Researcher: A tyrosine sits at the heart of this site on a bacterial alpha/beta hydrolase, between a hydrophobic patch and a run of basic side chains.

The target sequence is: MSTNARSIAPATGASSGTDAATAVPQIGNVTWKDVPTRTIDVGGVPFAYRALGPDSGVPVIFLHHLMAVLDDWDPRVIDGIAAQRRVIAFDNRGVGASGGVVPQTIEEMGRDAIAFIRALGLRSVDLLGFSLGGGVAQMVALQAPDLVRRIVLAGTGPRGGGGIDGITSIAVIAYLKAALTLSDPRNFLFFPRTPDGKRAAKDYFSWLKERTHNRDKPISLQARQAQLKAIRTAGLSEPDDLSVITQPVFVANGDRDLMVDSRHSADMARRLPNAKLTIYPNAGHGGIFQHYQAFVPAVLDFLTDSSDPT

The starting minibinder, 66 residues long, is: DDDDEKREELIKMLEELVGIMEALIEELEDDADDSDDDDGSGFIKKLIKLVKAAIKIIKKIIKALQ

A model of the two together, with the target as the first chain:
Amino acid sequence: MSTNARSIAPATGASSGTDAATAVPQIGNVTWKDVPTRTIDVGGVPFAYRALGPDSGVPVIFLHHLMAVLDDWDPRVIDGIAAQRRVIAFDNRGVGASGGVVPQTIEEMGRDAIAFIRALGLRSVDLLGFSLGGGVAQMVALQAPDLVRRIVLAGTGPRGGGGIDGITSIAVIAYLKAALTLSDPRNFLFFPRTPDGKRAAKDYFSWLKERTHNRDKPISLQARQAQLKAIRTAGLSEPDDLSVITQPVFVANGDRDLMVDSRHSADMARRLPNAKLTIYPNAGHGGIFQHYQAFVPAVLDFLTDSSDPT
Amino acid sequence: DDDDEKREELIKMLEELVGIMEALIEELEDDADDSDDDDGSGFIKKLIKLVKAAIKIIKKIIKALQ
Repeated sequence: MSTNARSIAPATGASSGTDAATAVPQIGNVTWKDVPTRTIDVGGVPFAYRALGPDSGVPVIFLHHLMAVLDDWDPRVIDGIAAQRRVIAFDNRGVGASGGVVPQTIEEMGRDAIAFIRALGLRSVDLLGFSLGGGVAQMVALQAPDLVRRIVLAGTGPRGGGGIDGITSIAVIAYLKAALTLSDPRNFLFFPRTPDGKRAAKDYFSWLKERTHNRDKPISLQARQAQLKAIRTAGLSEPDDLSVITQPVFVANGDRDLMVDSRHSADMARRLPNAKLTIYPNAGHGGIFQHYQAFVPAVLDFLTDSSDPT
Repeated sequence: DDDDEKREELIKMLEELVGIMEALIEELEDDADDSDDDDGSGFIKKLIKLVKAAIKIIKKIIKALQ
């Protein structure tokens, strides 16, 4: 029976690990909270990932923020984009359920992302990088420009951006506040301490808890420390020549980001030859989650023009 | 058992804080090594001592909560 109901189309699905059965029908409307975690071998290292959305078109690769595992992506953002696009997110090497030794530079994380994308057999992808993942997205675009169609850079900054080398001290303060209040440090980093910001934080954490089984493995202390080192090294590095990233770029941040000053978003948008910029009002480092109702449609509009990327 | 859950949560949060403070110490040690200025290097070394002392206090609190 043909209907206008979305998400009824048959899809190939995998039951576990690497997917060897391409014709298996997808079971129901799978969302981020229920999608199974799969594993793929990348140069002898198992990488854990989740994928959902239509099995056609250019997939969007989500690149994790500092200290994140798969369960740290907001289902409202993932499911919103997955309604129209194939979404793939993976745990970085040595993070969560992925094996191997955690890299200490964003350059190496970029090489890992490229290797993961190629192991999936993909030749063209869109990138969505949040925070640390935005730095990794820039590395992928510089290292393998032919692999990358369009880029979303959220809550992030360029190599050499002022203040990025100081993120560890900001994290210490947030974690201290969190311990003193028995709350999550993202309350102080992702969301402003206004009534609207506190409501957004409460909603955000509620949505992160929707997945009740097959949750990801927690990030290790060693991986947290390695990621902080990678961010500091990136902040101390010479600036990249962003004019060579000719792909269309959508740059987004909150206007009150305490970790990565939103001035960096304006700076990247000015230096990138084909960029658009959105700064969300009364929003911190988690501005794309606080303002998901504006962010998700903007991303989909940005990614939909596949025939004229400029 | 709500008290046990809150105690375990606080222990986890304090352990995470210590790990991040250790990362900060490594960064400060790098800054001290890069400083040609005795006054600058000396200030950074004092800050390292303070962060290390804070870590010791936090670890005592963790042990007392266990």

How do they meet?

Modeller: The binder's first helix lies across that tyrosine, target Y175. Binder L10, M13, L17, I20 and L24 cover the hydrophobic patch, while its E16, E26, E27, D30 and D31 pair with the basic residues. Every structure and outcome here is computed, with no measured affinity behind it.

Researcher: The starting design is our incumbent. Assess whether I20L damages binding.

Modeller: It doesn't; predicted binding is stable. Leucine keeps isoleucine's contacts with target M67, A171, V172 and Y175 but loses L228. A hydrophobe of equal size seems to serve about as well, and the incumbent stays.

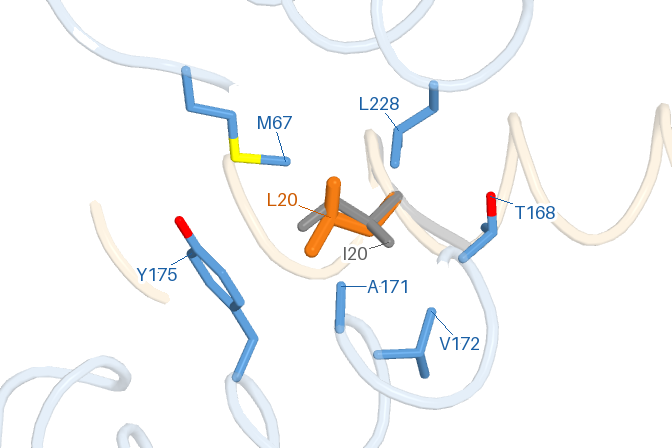
I20L, with the old side chain gray, the new one orange, and target residues including M67, Y175 and L228 blue. These views use one predicted model apiece and draw its polar contacts as dashes; some don't hold up in repeat predictions, and the text doesn't count them.

Researcher: Quick question: do A23I, L24A and E26Q together improve binding?

Modeller: No, the variant is predicted to bind worse. Binder I23 settles against target T168, Q225 and L228, but A24 gives up most of leucine's contact with T168, S169 and V172, and Q26 loses the salt bridge to K229. Binder G19 and I20 lose contacts too. No single mutation can be blamed, and none is kept.

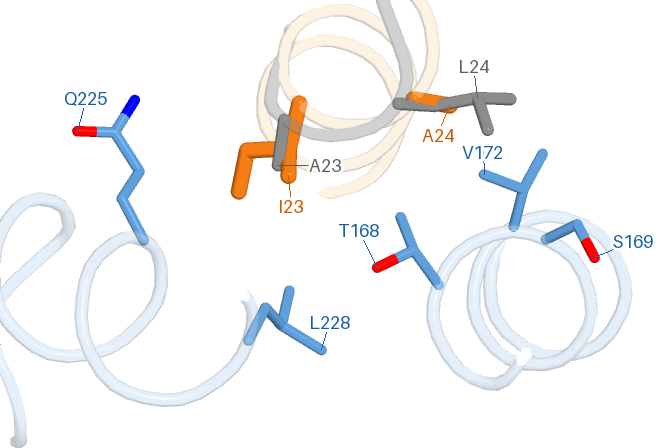
A23I and L24A beside target T168, S169, V172, Q225 and L228.

Researcher: Will E16W with E27H let the binder engage more strongly?

Modeller: No, far less strongly, by prediction. Binder W16 still lies against target Y175 and R224, and H27 still hydrogen-bonds to target T168, but the salt bridges to R224 and R232 disappear, as does binder E26's to K229. Losing that charge pairing all at once may be the cost.

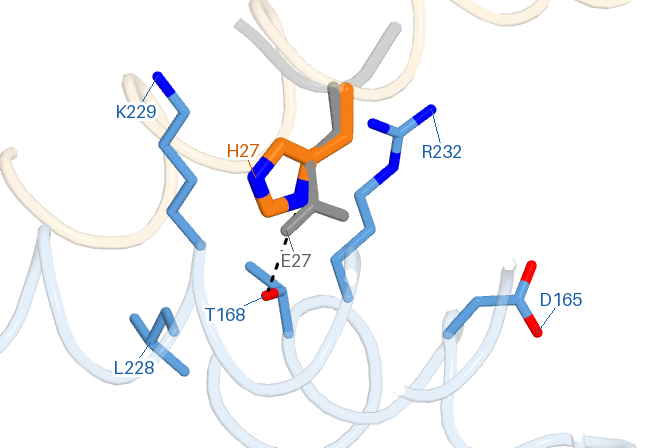
E27H near target T168, K229 and R232.

Researcher: Would E27N with D30P hurt how the binder sticks?

Modeller: Yes, it's predicted to hurt badly. Binder N27 retains hydrogen bonds to target T168 and R232, but both mutated positions lose their salt bridges to R232. Proline may also distort the helix, though this pair can't separate the effects.

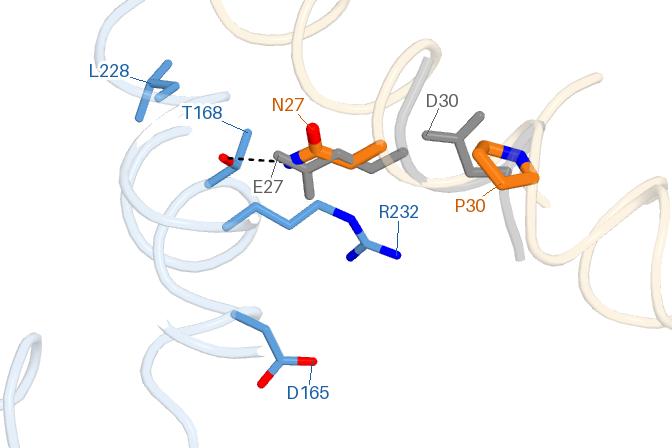
E27N and D30P beside target T168 and R232.

Researcher: True or false: the K6A variant would outperform the incumbent.

Modeller: False, it's expected to underperform. Neither the lysine nor the alanine holds a lasting contact with the target, so the contacts don't explain this.

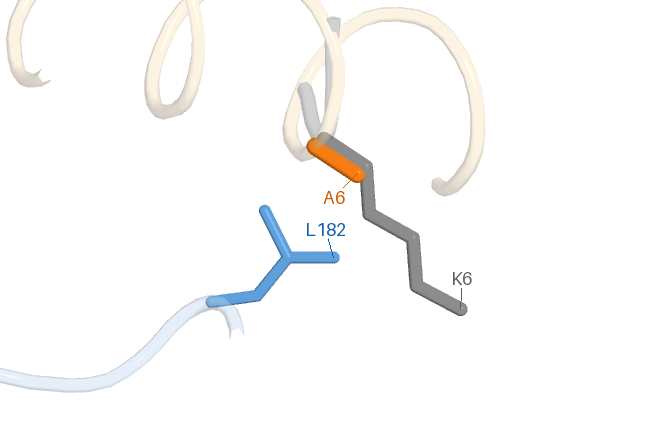
K6A with target L182.

Researcher: How would K6V with E16Q change the interaction?

Modeller: It would greatly weaken it, the predictions say. Binder V6 only grazes target L182. Binder Q16 stays against target Y175 and R224 but, being neutral, forms no salt bridge. Removing the charge while remaining polar may be a poor trade, though K6V could contribute.

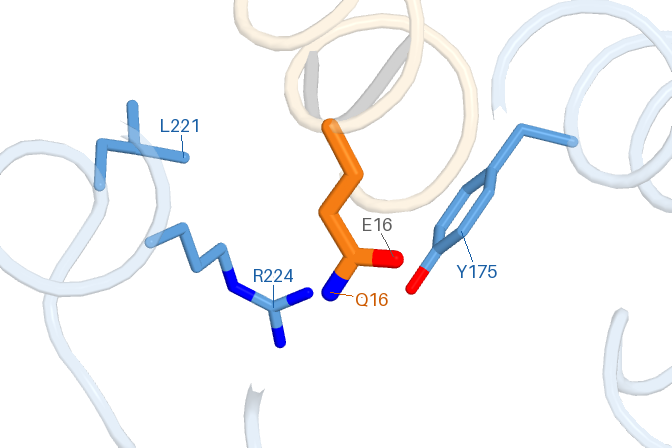
E16Q beside target Y175, L221 and R224.

Researcher: Assess whether E27W damages binding.

Modeller: It does; predicted binding suffers severely. The glutamate hydrogen-bonds to target T168 and pairs with R232, whereas the variant can't be placed reliably. A bulky indole may not fit there, but there are no trustworthy new contacts to check.

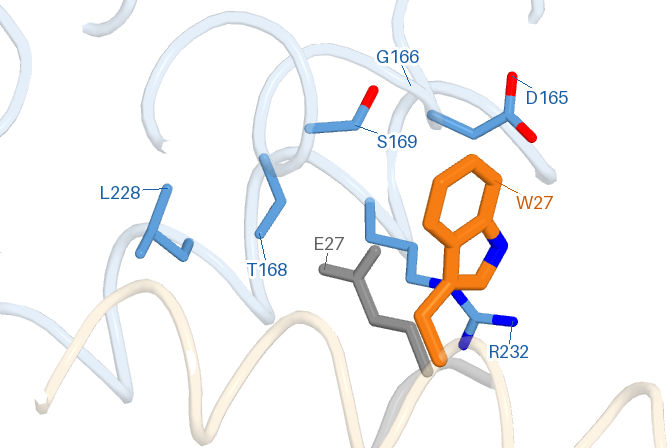
E27W with target D165, T168 and R232.

Researcher: Do L17D and E27Y make it bind better?

Modeller: No, computed binding is far worse, and the pose is uncertain. Binder L17 normally rests on target V172, Y175 and L176, where burying a carboxylate should be costly. Tyrosine also removes the charge facing target R232. Either mutation could be responsible.

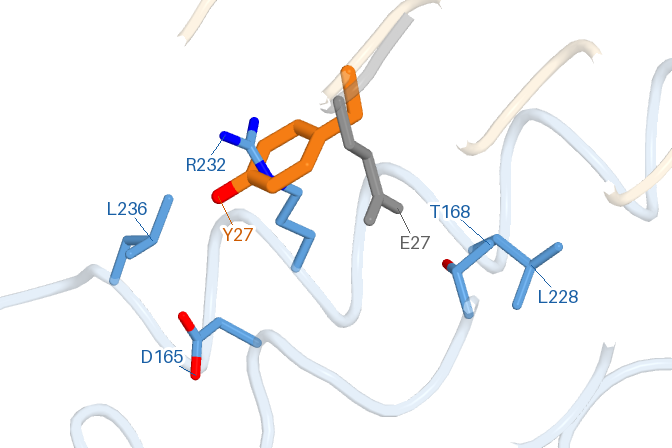
E27Y, overlaid on the earlier design's pose, near target T168, R232 and L236.

Researcher: Will G19D let the binder engage more strongly?

Modeller: No, less strongly in the model. Aspartate keeps the backbone hydrogen bond to target Q225, touches L221 and forms a salt bridge with R224. However, binder E16 no longer nestles against R224, and binder E26 loses target K229. The new pairing may come at the expense of existing ones.

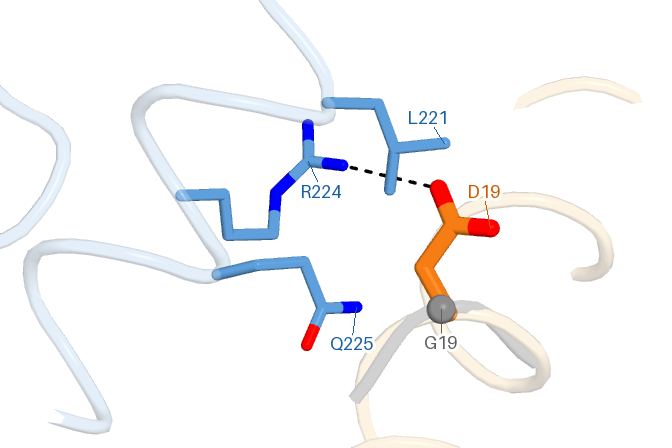
G19D beside target L221, R224 and Q225.

Researcher: Would L10A with I20F hurt?

Modeller: Yes, it's predicted to hurt. Binder A10 loses target A179 and only brushes L182, while F20 trades target V172 for R224. Binder L24 and E26 also shed contacts. Thinner packing at one spot and a ring that shifts the helix at another are both plausible causes.

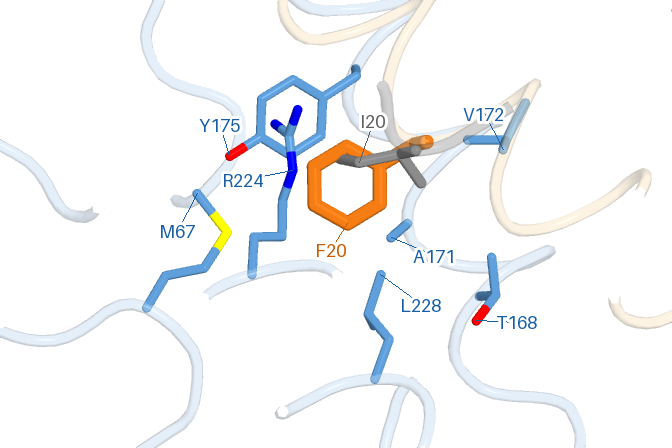
I20F among target M67, V172, Y175, R224 and L228.

Researcher: True or false: L17A with E22Q would outperform the incumbent.

Modeller: False, it's predicted to fall far short. Binder A17 keeps target Y175 but can't reach V172 or L176. Binder Q22 loses the hydrogen bond to target Q225, and the binder's salt bridge to K229 goes too. A gap in the hydrophobic contact is a likely contributor, though it isn't isolated.

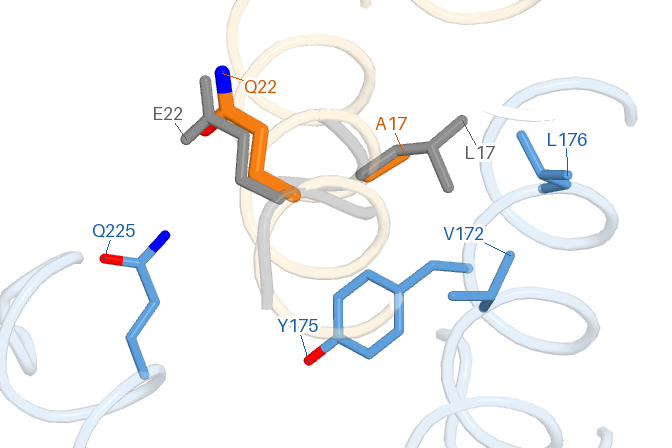
L17A and E22Q with target V172, Y175, L176 and Q225.

Researcher: How would I20V change the interaction?

Modeller: It would weaken the modelled interaction. Valine still meets target V172, Y175 and L228 but loses M67 and A171. Isoleucine and leucine both reach those residues, which suggests valine is too short.

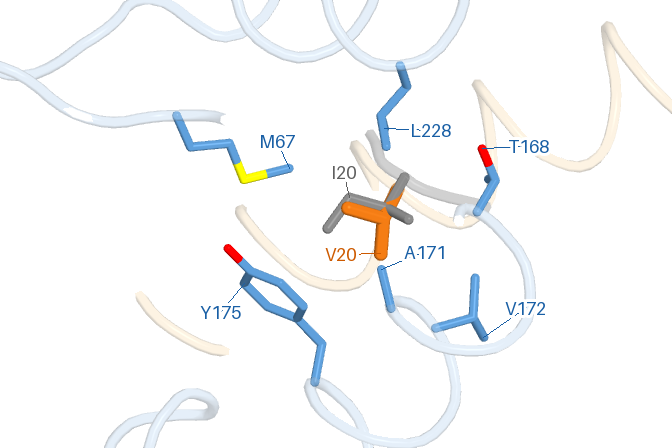
I20V among target M67, A171, V172 and Y175.

Researcher: Assess whether E16R damages binding.

Modeller: It does; predicted binding drops sharply, with no dependable pose. The glutamate lies against target Y175 and pairs with R224, so arginine plausibly brings like charges together. The starting design remains the incumbent.

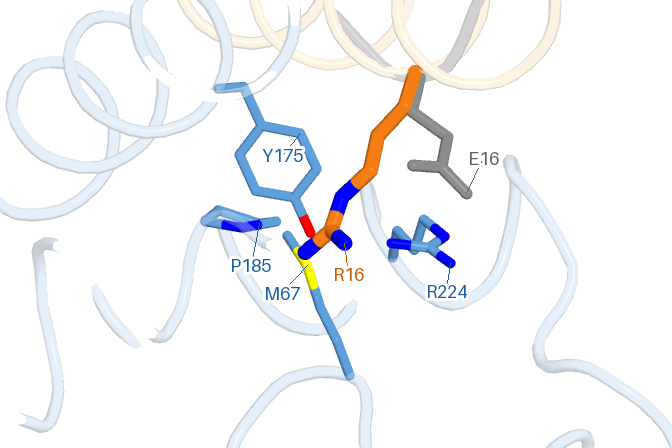
E16R, overlaid on the earlier design's pose, near target Y175 and R224.

Researcher: Do M13L and I20L together make it bind better?

Modeller: Yes, predicted binding goes up. Binder L13 keeps methionine's contacts with target A178 and L182 and adds A179, while binder E9 now touches L182. Binder L20 again loses target L228, and E26 loses its salt bridge. Since I20L alone ties, the gain probably comes from a snugger L13, by itself or together with L20. Both mutations enter the new incumbent.

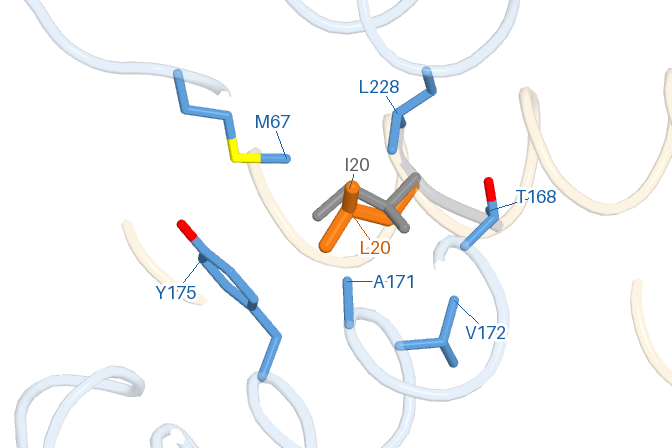
I20L among target M67, A171, V172, Y175 and L228.

Researcher: Will E9Y let this incumbent engage more strongly?

Modeller: Yes, more strongly, as modelled. Where glutamate touches only target L182, tyrosine also lies against S183 and hydrogen-bonds to its backbone. A ring with a polar tip seems to suit this loop. Binder L13 exchanges target L182 for Y175, and binder E16 gains a hydrogen bond to Y175. E9Y is carried forward.

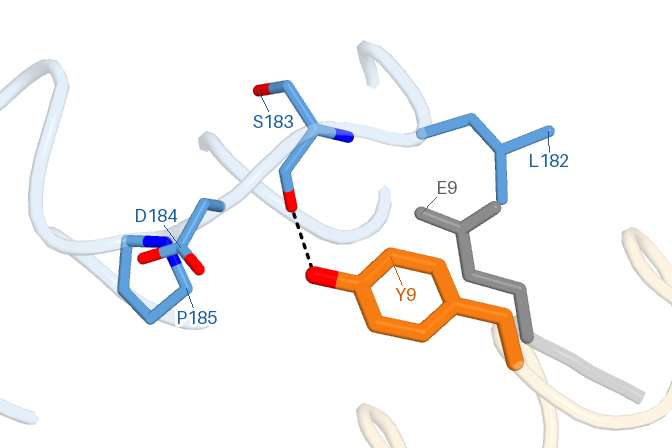
E9Y beside target L182, S183, D184 and P185.

Researcher: Would E27N with D33A hurt how it sticks?

Modeller: No, likely no real effect on predicted binding. Binder N27 loses target T168 and the salt bridge to R232, but stays against that arginine and keeps the backbone hydrogen bond. Binder position 33 has no lasting contact either way. The charge at 27 appears dispensable here, which casts suspicion on D30P in the earlier pair, although the background differs. The incumbent stays.

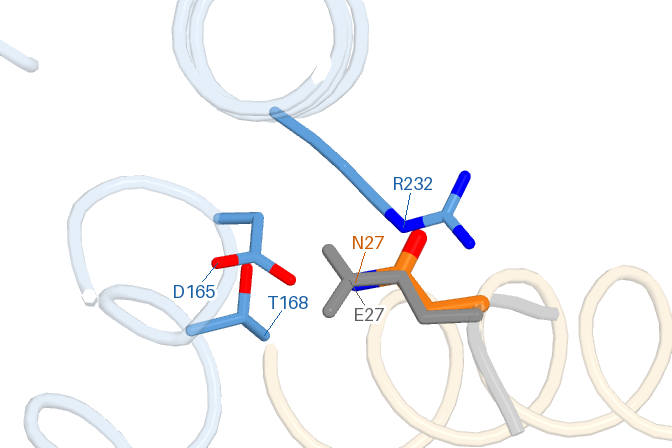
E27N near target D165, T168 and R232.

Researcher: True or false: a variant with E16I, A23V and E27N would outperform the incumbent.

Modeller: True, it's predicted to outperform it, and all three are kept. Binder I16 gives up glutamate's salt bridge and hydrogen bond but still rests on target Y175 and R224. Where alanine only skims the surface, binder V23 fits against target T168, Q225 and K229. Binder N27 loses target T168 and holds R232 by a hydrogen bond instead of a salt bridge.

Elsewhere, binder L20 swaps target V172 for L228, and binder E22 and E26 regain target Q225 and K229. Better nonpolar packing may outweigh the lost charges, but no mutation can take sole credit.

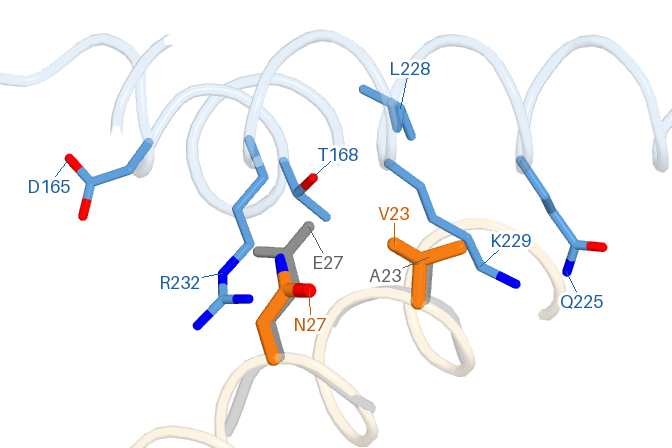
E27N and A23V beside target T168, Q225, K229 and R232.

Researcher: Which design comes out best overall?

Modeller: The one carrying E9Y, M13L, E16I, I20L, A23V and E27N. It's predicted to bind far better than the start, with a confidently modelled interface.

Its sequence is: DDDDEKREYLIKLLEILVGLMEVLIENLEDDADDSDDDDGSGFIKKLIKLVKAAIKIIKKIIKALQ

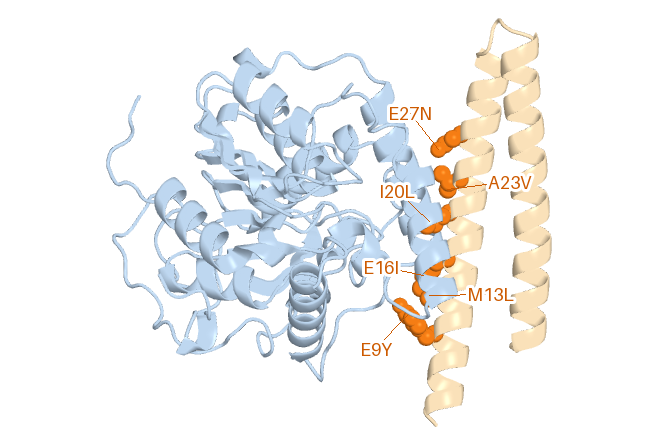
The whole final complex, with the target pale blue, the binder pale orange and the side chains that differ from the start as orange spheres.

Researcher: So what does this target want from a binder?

Modeller: The predictions favor a helix with an aliphatic face and polar edges. Binder leucines at 10, 13, 17, 20 and 24, helped by M21, cover the surface around target V172, Y175 and A179. Position 20 suits leucine or isoleucine over valine. Tyrosine at binder 9 extends the interface onto the target's loop at L182 and S183.

Along the polar edge, the favored design keeps binder E22 for target Q225, E26 for K229, and D30 and D31 for R232, with glycine at binder 19. Isoleucine at 16, valine at 23 and asparagine at 27 are favored as a set, so not every salt bridge needs preserving.

On the binder, the predictions argue against arginine at 16, aspartate at 19, tryptophan at 27 and alanine at 6. With less certainty, because these mutations come in combinations, they also discourage shrinking the leucines at 10, 17 and 24, or placing aspartate at 17, tryptophan or glutamine at 16, other rings at 20 or 27, or proline at 30.